A nanobody against a TIGR00299 family protein, one variant at a time

The chemical problem at this site is that greasy and charged side chains lie side by side. The target, a TIGR00299 family protein from Bacillota, presents helices, a stretch of strand and adjoining loops in which isoleucines and valines are mixed with aspartates, glutamates and lysines. A binder has to cover this surface without paying too much for the water it strips from polar groups.

The target sequence is: MGKILYFDCLGGLSGDMTLGALLDLGVEKDIFIGELDKLNVEGFSLDINKKRKDGISATDVYVHIDENLVYPKRNLNDIINIIDESLISQRAKEIGKSIFILVAESEARVHGQPVEDIFFHEIGALDSIVDIMGASICIDLLDVDKVYASPIHLGTGFIECANGIIPIPAPATVEVLKDVPIYQTNIKTELVTPTGAAIIKTIAENFISMPKMTIKRVGYGSGKKNLPIKNLLRVIIGEEVVN

The starting nanobody sequence is: EVQLVESGGGLVQPGGSLRLSCAASGFTFNGNDWIHWVRRAPGKGEELVARILPRLGDTYYADSVKGRFTISADISKNTAYLQMNSLRVEDTAVYYCARATKPSGRLDDLRVITHWGQGTLVTVSS

The two are predicted to dock like this:
């Protein structure tokens, strides 16, 4: 029997929801923080709390960025160097670099620019490093044989940002999710961020309904929105049922 | 269609060298594509030999070949190479080029491979 991790993405998918879900599933907080510290990046802290959302116990993660520090602009190569120089496991490095390549290439295609000309915003680069490398560390620590996800539930509508109004799903999210089964309902918000999409696109072997499995543990990562559906990411670990 | 075509196999004496090539088509090396060399010795299962992420130059080698084999890639030619030096009789195998678009779950996890070449025979014999 194989150990399976299943992402049920009905209620949303973001970097922080993914961290919340994987920690809630049973990744040891102190081990996780210890691994994250090996990145040797300054200016962030994590606020990790259990809370009840819509009657369900979930883990909520806030990544706090110290706005009093000055951060460099970072392109893909800068981020790859941070990862390569870190002391995290080689598997976590490989996963994290693959996710960042996908994000950077998707942004490059959206903007019609070479990937080397894509810069992550100073604060946003650090947030992305924490979310992506945090997820990569958690996946490595869980040591599963297969990762599956549901089809991806996308929101609709528009986001106001510094450069005007952009549609939901964001252009980068659509680019990341090429060849991934998606669907929409009448939820008018950003359910899936580019970071959340890139994490799942990289780690999931297939996008399917829940496989035949014996459930062993369930984790919930909390979103921050009050929606007609529960804004939670559910992850399920268990054993594959053959036959 | 994704295709991987190996070449460069043959008969060589112990201590000798060979260079294998893997010409890829249907995708480019500029993405998240890991290129693997996997071998199957007579009567044995598949063994990872080496892998490379051509975009970044990241490599991994099995302990059995570390220091003797070098994997490389030429993005402009969409071709990967395996330089095999100090060959031993136990290196005799069919060598396959293989592609994965996702990182392996474990360092030796070949399950992530989605495309295989037809293989090239390497025989190390006196």

Residues are numbered sequentially along each chain, not by an antibody scheme. All the structures are predictions, and every effect on binding is a computational judgment of the modelled interface rather than a measurement.

All three binding loops reach the target at the start. In CDR1, Asn32 and Trp34 lie against the target helix running from Gln90 to Glu105. CDR2 meets that helix and its neighbor, while CDR3 extends toward the target loops around Asp143 and Ala204. Each step mutates the working design, meaning the best one so far.

The first step is P103L in CDR3, and it is computed to be unfavorable. The binder's Pro103 rests against target Ile95, Ser98 and Thr202, whereas the leucine variant cannot be placed reliably on the target. Proline both offers a compact nonpolar surface and restrains the backbone, and leucine may fall short in either role. The starting sequence remains the working design.

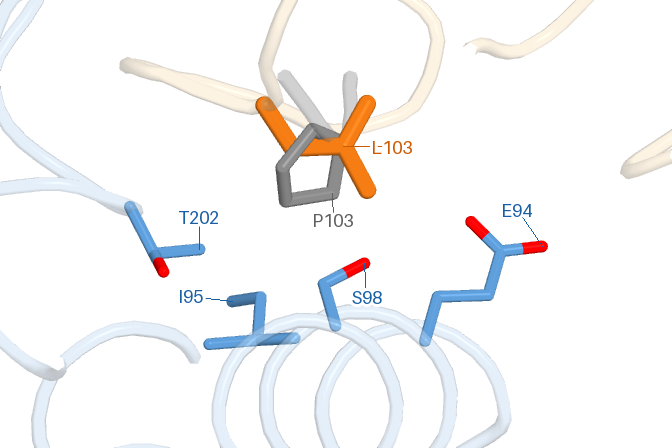
P103L laid onto the earlier pose near target Glu94, Ile95, Ser98 and Thr202, with the old side chain gray, the new one orange and target residues blue. Here and below, any dashes link polar atoms that lie close in one sampled model; only those that persist from model to model count as bonds in the text.

L107P, further along CDR3, is also computed to be unfavorable. The binder's Leu107 leans on target Gln90, and with proline there the model finds no dependable binding arrangement. Proline shortens the side chain's reach, removes a backbone NH and restricts the loop's shape, any of which could be the cost. Leucine stays.

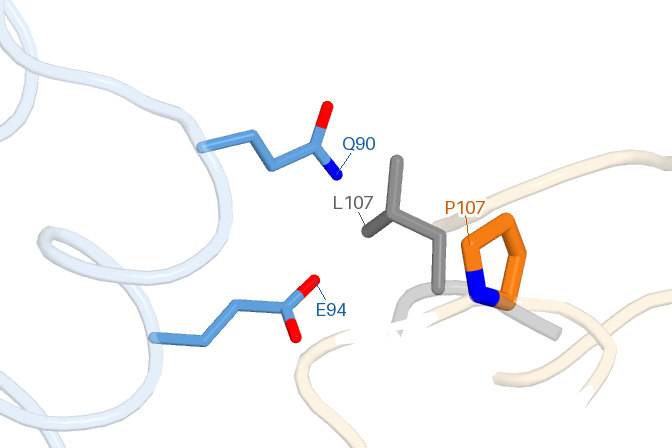
L107P overlaid on the earlier pose, beside target Gln90 and Glu94.

The next mutation, K102L, is computed to be unfavorable. The binder's Lys102 donates hydrogen bonds to the backbone of target Lys201 and Ala204 and lies against Ala204 and Glu205. This is the end of a helix, where exposed carbonyls welcome a positive group. Leucine has nothing to offer them, which is a plausible explanation, although the variant's placement is too uncertain to show it. Lysine is retained.

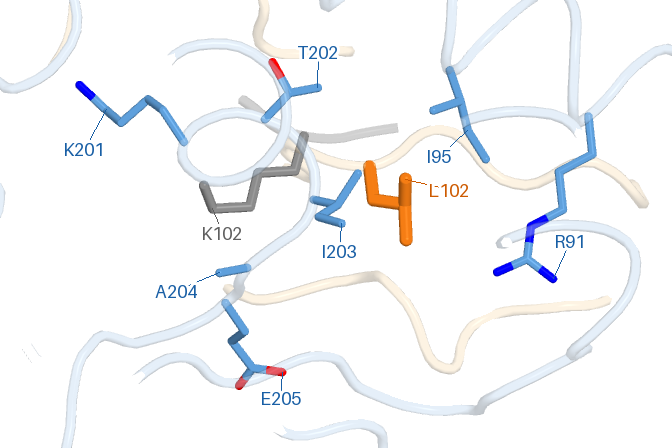
K102L with target Arg91, Ile95 and the stretch from Lys201 to Glu205.

With R106A, the change is again computed to be unfavorable. The binder's Arg106 forms salt bridges with target Asp143 and Asp145, which sit together in an acidic loop. Alanine has neither the length nor the charge for that, and the variant has no well-defined position on the target. The arginine, which probably helps tether CDR3, is left in place.

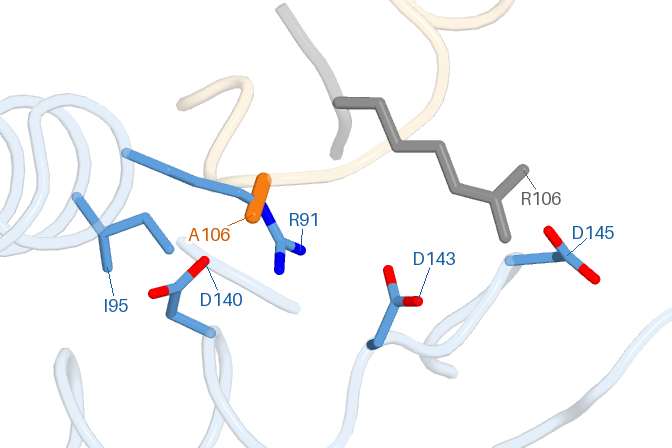
R106A superimposed on the earlier pose, with target Arg91, Asp140, Asp143 and Asp145.

R51T and D58Q come together in CDR2, and the pair is computed to be unfavorable. The binder's Arg51 makes a salt bridge with target Glu94, and its Asp58 pairs with target Lys97 while sitting near the like charge of target Asp84. Neutral replacements should ease that repulsion but also give up the ion pairs. The model offers no trustworthy geometry for the variant, and the loss cannot be assigned to either mutation alone. Neither is kept.

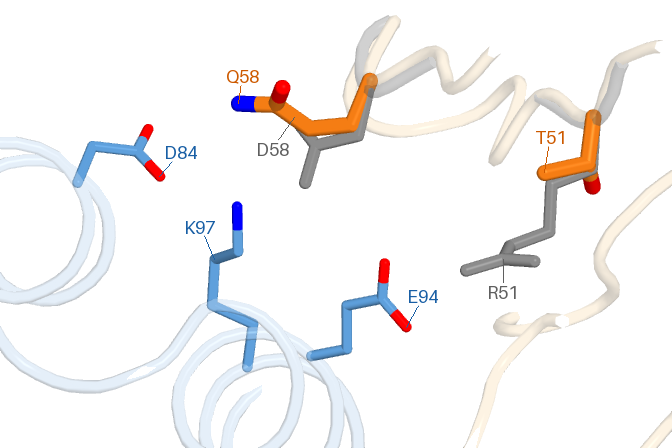
R51T and D58Q laid onto the earlier pose, with target Asp84, Glu94 and Lys97.

The step combining P103F and V112N is computed to be unfavorable as well. The binder's Val112 has no persistent contact with the target, while Pro103, as before, sits against target Ile95, Ser98 and Thr202. The variant does not dock convincingly. Given the result with leucine, a bulky ring in place of proline is the natural suspect, but the asparagine could also disturb the loop. The working design is unchanged.

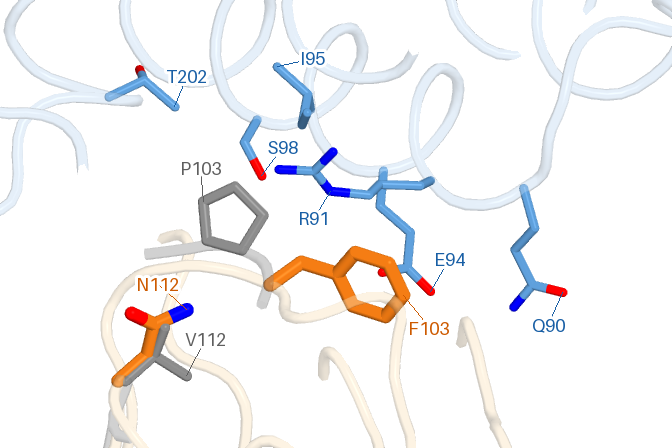
P103F and V112N overlaid on the earlier pose, with target residues including Arg91, Ile95, Ser98 and Thr202.

G105M, in the middle of CDR3, is computed to be strongly favorable. The binder's Gly105 contributes only a hydrogen bond from its backbone to target Arg91. Methionine keeps that bond and extends a side chain against target Ile95, Asp145, Val147 and Ile203. The likely gain is burial of a largely hydrophobic recess between helices and strand, which glycine cannot fill. Next door, the binder's Arg106 now presses against target Asp143 and hydrogen-bonds to its backbone, though it also comes near the positive charge of target Arg91. This variant becomes the working design.

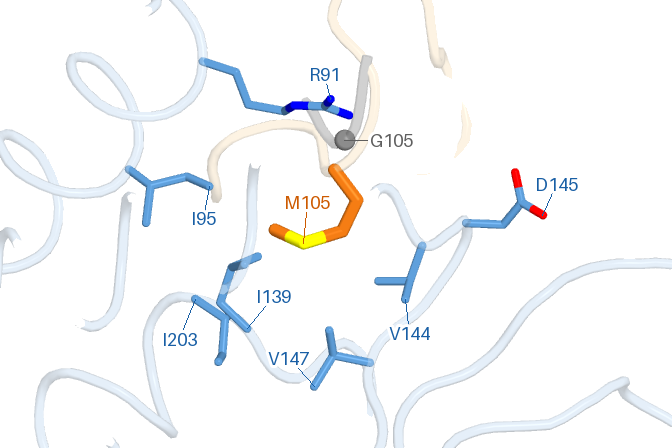
G105M among target Arg91, Ile95, Asp145, Val147 and Ile203.

On that background, M105R with R111S is computed to be unfavorable. The binder's Arg105 preserves the backbone bond to target Arg91, hydrogen-bonds to the backbone of Asp145, touches Lys146 and Val147, and forms a salt bridge with Glu205, but it leaves target Ile95 and Ile203. Meanwhile the binder's Arg111, which lies along target Lys146 and holds Asp145 by a salt bridge and a bond to its backbone, becomes a serine that only grazes Asp145 and Glu205. The new polar contacts apparently do not repay what is lost, although the two mutations cannot be separated. Met105 and Arg111 both stay.

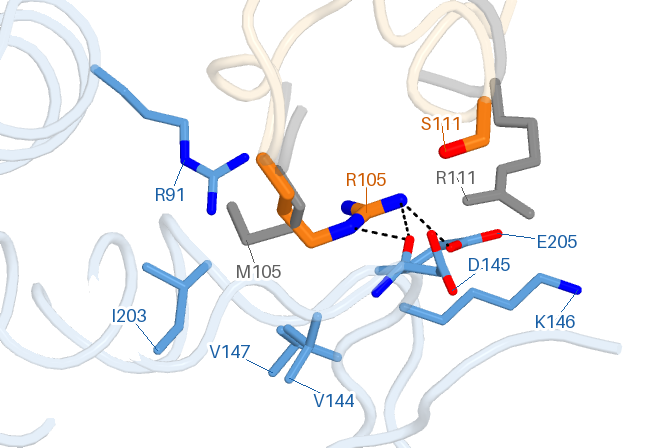
M105R and R111S with target Arg91, Asp145, Lys146, Val147, Ile203 and Glu205.

M105I is computed to be roughly neutral. Isoleucine retains the backbone bond to target Arg91 and the contacts with Val147 and Ile203, and it touches Ile139 and Val144 in place of Ile95 and Asp145. Elsewhere, the binder's Asn32 gains a hydrogen bond to target Ser98, and its Arg111 a salt bridge to target Glu205. The recess seems to accept hydrophobic side chains of quite different shape. With no clear advantage to the swap, the working design keeps methionine.

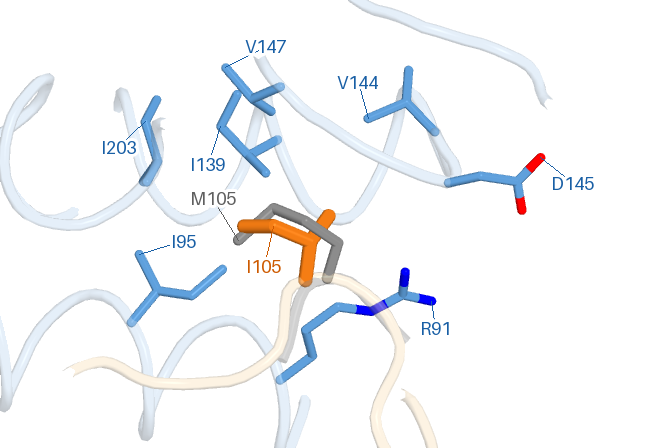
M105I surrounded by target Ile95, Ile139, Val144, Val147 and Ile203.

In CDR1, N32E is computed to be strongly unfavorable. The binder's Asn32 lies against target Ser98 and Ile101 and hydrogen-bonds to the Ser98 backbone. Glutamate still touches Ile101 but shifts from Ser98 to target Leu102, where the model draws a hydrogen bond to the backbone. Contacts therefore remain, and the penalty may come from leaving Ser98 and partly desolvating a carboxylate against nonpolar side chains. The mutation is dropped.

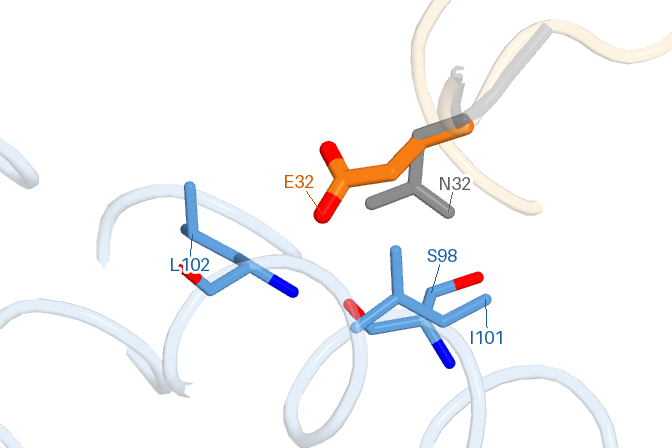
N32E beside target Ser98, Ile101 and Leu102.

Taken together, N32M and L56Y are computed to be unfavorable. The binder's Met32 still covers target Ser98 and Ile101 but lacks the hydrogen bond. In CDR2, Leu56 touches target Ile80, Lys97 and Ile101; tyrosine keeps only Ile101 of these, reaching instead to Leu76 and to Glu105, with which it forms a hydrogen bond. The neighboring binder residue Arg55 loses its packing against target Ile101 and Glu105. The larger ring may be crowding it, but either mutation could account for the result, and neither is carried forward.

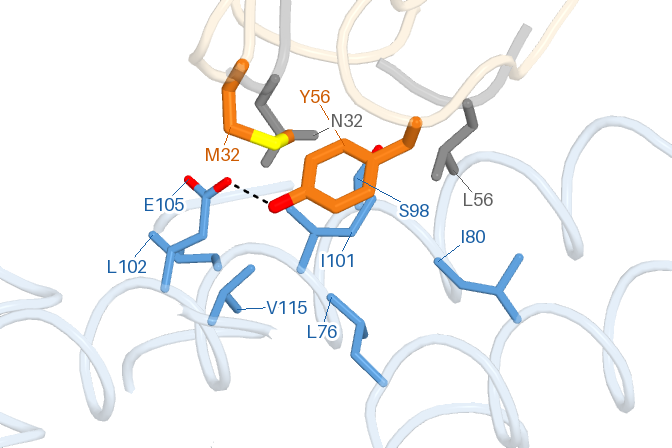
N32M and L56Y with target Leu76, Ile80, Ser98, Ile101 and Glu105.

The adjacent CDR1 mutations N30G and G31L are computed to be favorable as a pair. Beforehand, the binder's Asn30 and Gly31 merely brush target Glu105. Afterward Gly30 has no lasting contact, and Leu31 rests on target Ile101. The binder's Asn32 adds a hydrogen bond to target Ser98 and its Arg111 pairs with target Glu205, while its Arg55 gives up Ile101 and Glu105 on the target, salt bridge included. Covering an isoleucine with a leucine plausibly outweighs that loss, though the glycine's flexibility may also help. Both mutations enter the working design.

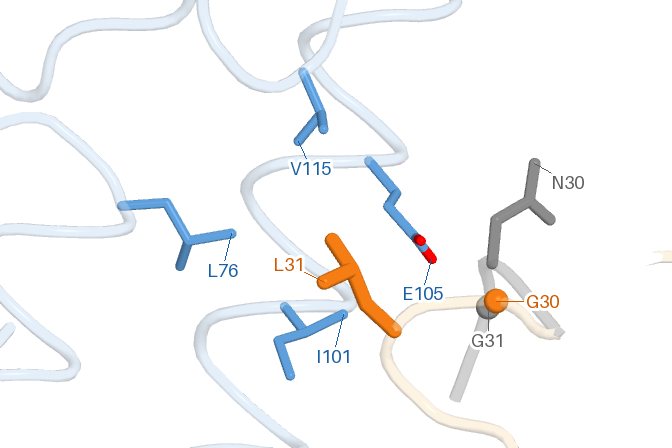
N30G and G31L near target Leu76, Ile101, Glu105 and Val115.

Back in CDR3, D109S is computed to be favorable. The binder's Asp109 makes only glancing contact with target Asp145, and serine makes no consistent contact at all. The binder's Arg111 even loses its hydrogen bond to the backbone of target Asp145, so the contacts do not explain the gain. One possibility is that it helps to remove a negative charge from the vicinity of the target's acidic loop. Ser109 is carried forward.

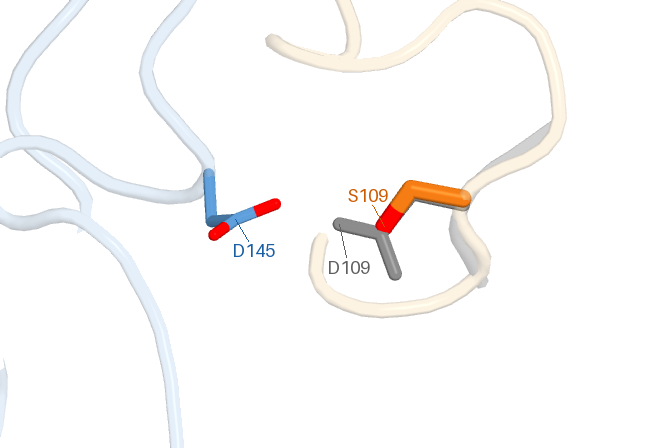
D109S and target Asp145.

For N32L, the computed effect is essentially neutral. Leucine gives up the asparagine's hydrogen bonds to target Ser98, but stays against Ser98 and Ile101 and also reaches target Leu102. Added nonpolar contact seems to balance the lost polar ones. This suggests that the earlier trouble with glutamate has more to do with its charge or placement than with a missing hydrogen bond. The working design keeps Asn32.

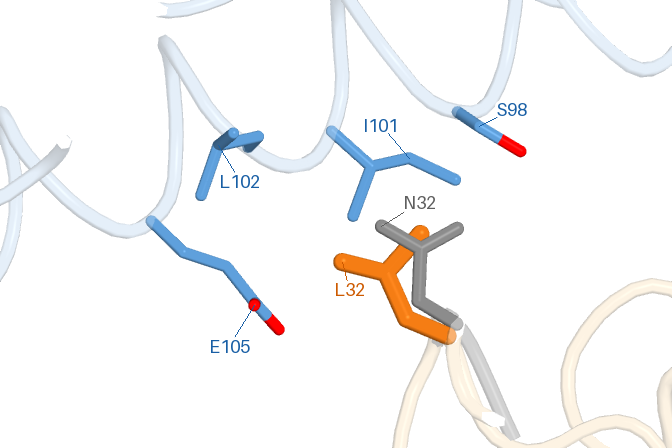
N32L alongside target Ser98, Ile101, Leu102 and Glu105.

R106K is likewise computed to make little difference. Lysine reproduces the arginine's salt bridges and packing with target Asp143 and Asp145, its hydrogen bond to the Asp143 backbone, and its closeness to target Arg91. Set beside the alanine result, this suggests that the position needs a long, positive side chain, and that an amine serves about as well as a guanidinium. Arginine remains.

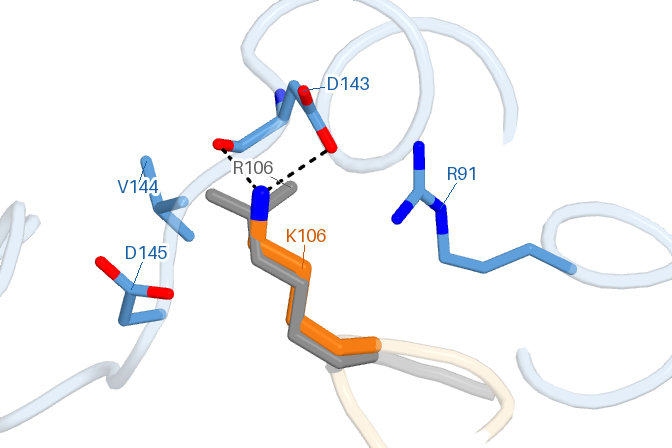
R106K with target Arg91, Asp143, Val144 and Asp145.

L31V, in CDR1, is computed to be strongly unfavorable. Valine still touches target Ile101, as leucine does, and adds Glu105. The telling change is next door, where the binder's Asn32 loses its hydrogen bonds and packing with target Ser98. A shorter side chain that branches close to the backbone may shift the loop and pull its neighbor off the helix. Leucine is retained.

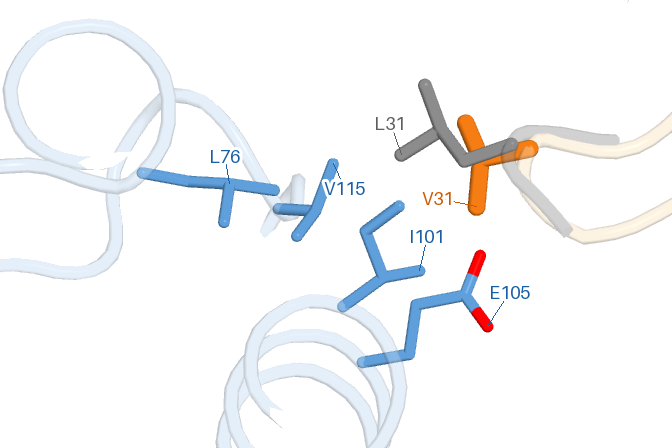
L31V near target Leu76, Ile101, Glu105 and Val115.

The best design of the series carries N30G, G31L, G105M and D109S. It is computed to be far more favorable than the start, and its interface is predicted with confidence.

Its sequence is: EVQLVESGGGLVQPGGSLRLSCAASGFTFGLNDWIHWVRRAPGKGEELVARILPRLGDTYYADSVKGRFTISADISKNTAYLQMNSLRVEDTAVYYCARATKPSMRLDSLRVITHWGQGTLVTVSS

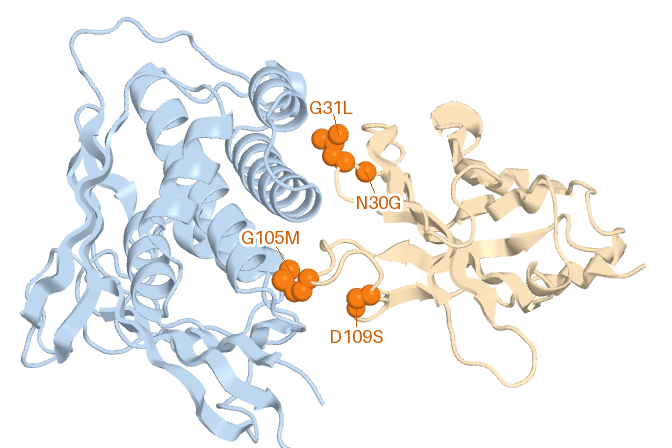
The whole final complex, with the target pale blue, the binder pale orange and the side chains that differ from the start shown as orange spheres.

What the predictions favor against this target is hydrophobic filling surrounded by matched polar contacts. The clearest gain comes at binder position 105, where methionine or isoleucine occupies the recess by target Val147 and Ile203 while the backbone bonds to target Arg91. Around it, CDR3 does best with Lys102 at the carbonyls of target Lys201 and Ala204, a compact Pro103 against target Ile95, arginine or lysine at 106 facing target Asp143 and Asp145, and Leu107 on target Gln90. Serine is preferred to aspartate at binder position 109. In CDR2, the predictions favor keeping Arg51 and Asp58 opposite target Glu94 and Lys97, although these are tested only together. In CDR1, they favor Leu31 on target Ile101, accompanied by Gly30, with asparagine or leucine at 32 against target Ser98.

The same predictions argue against glutamate at binder position 32, valine at 31, larger residues at 103, proline at 107, and removing the positive side chain at 102 or 106. They also disfavor the pairs M105R with R111S and N32M with L56Y, in which new polar contacts come at the expense of existing packing and hydrogen bonds.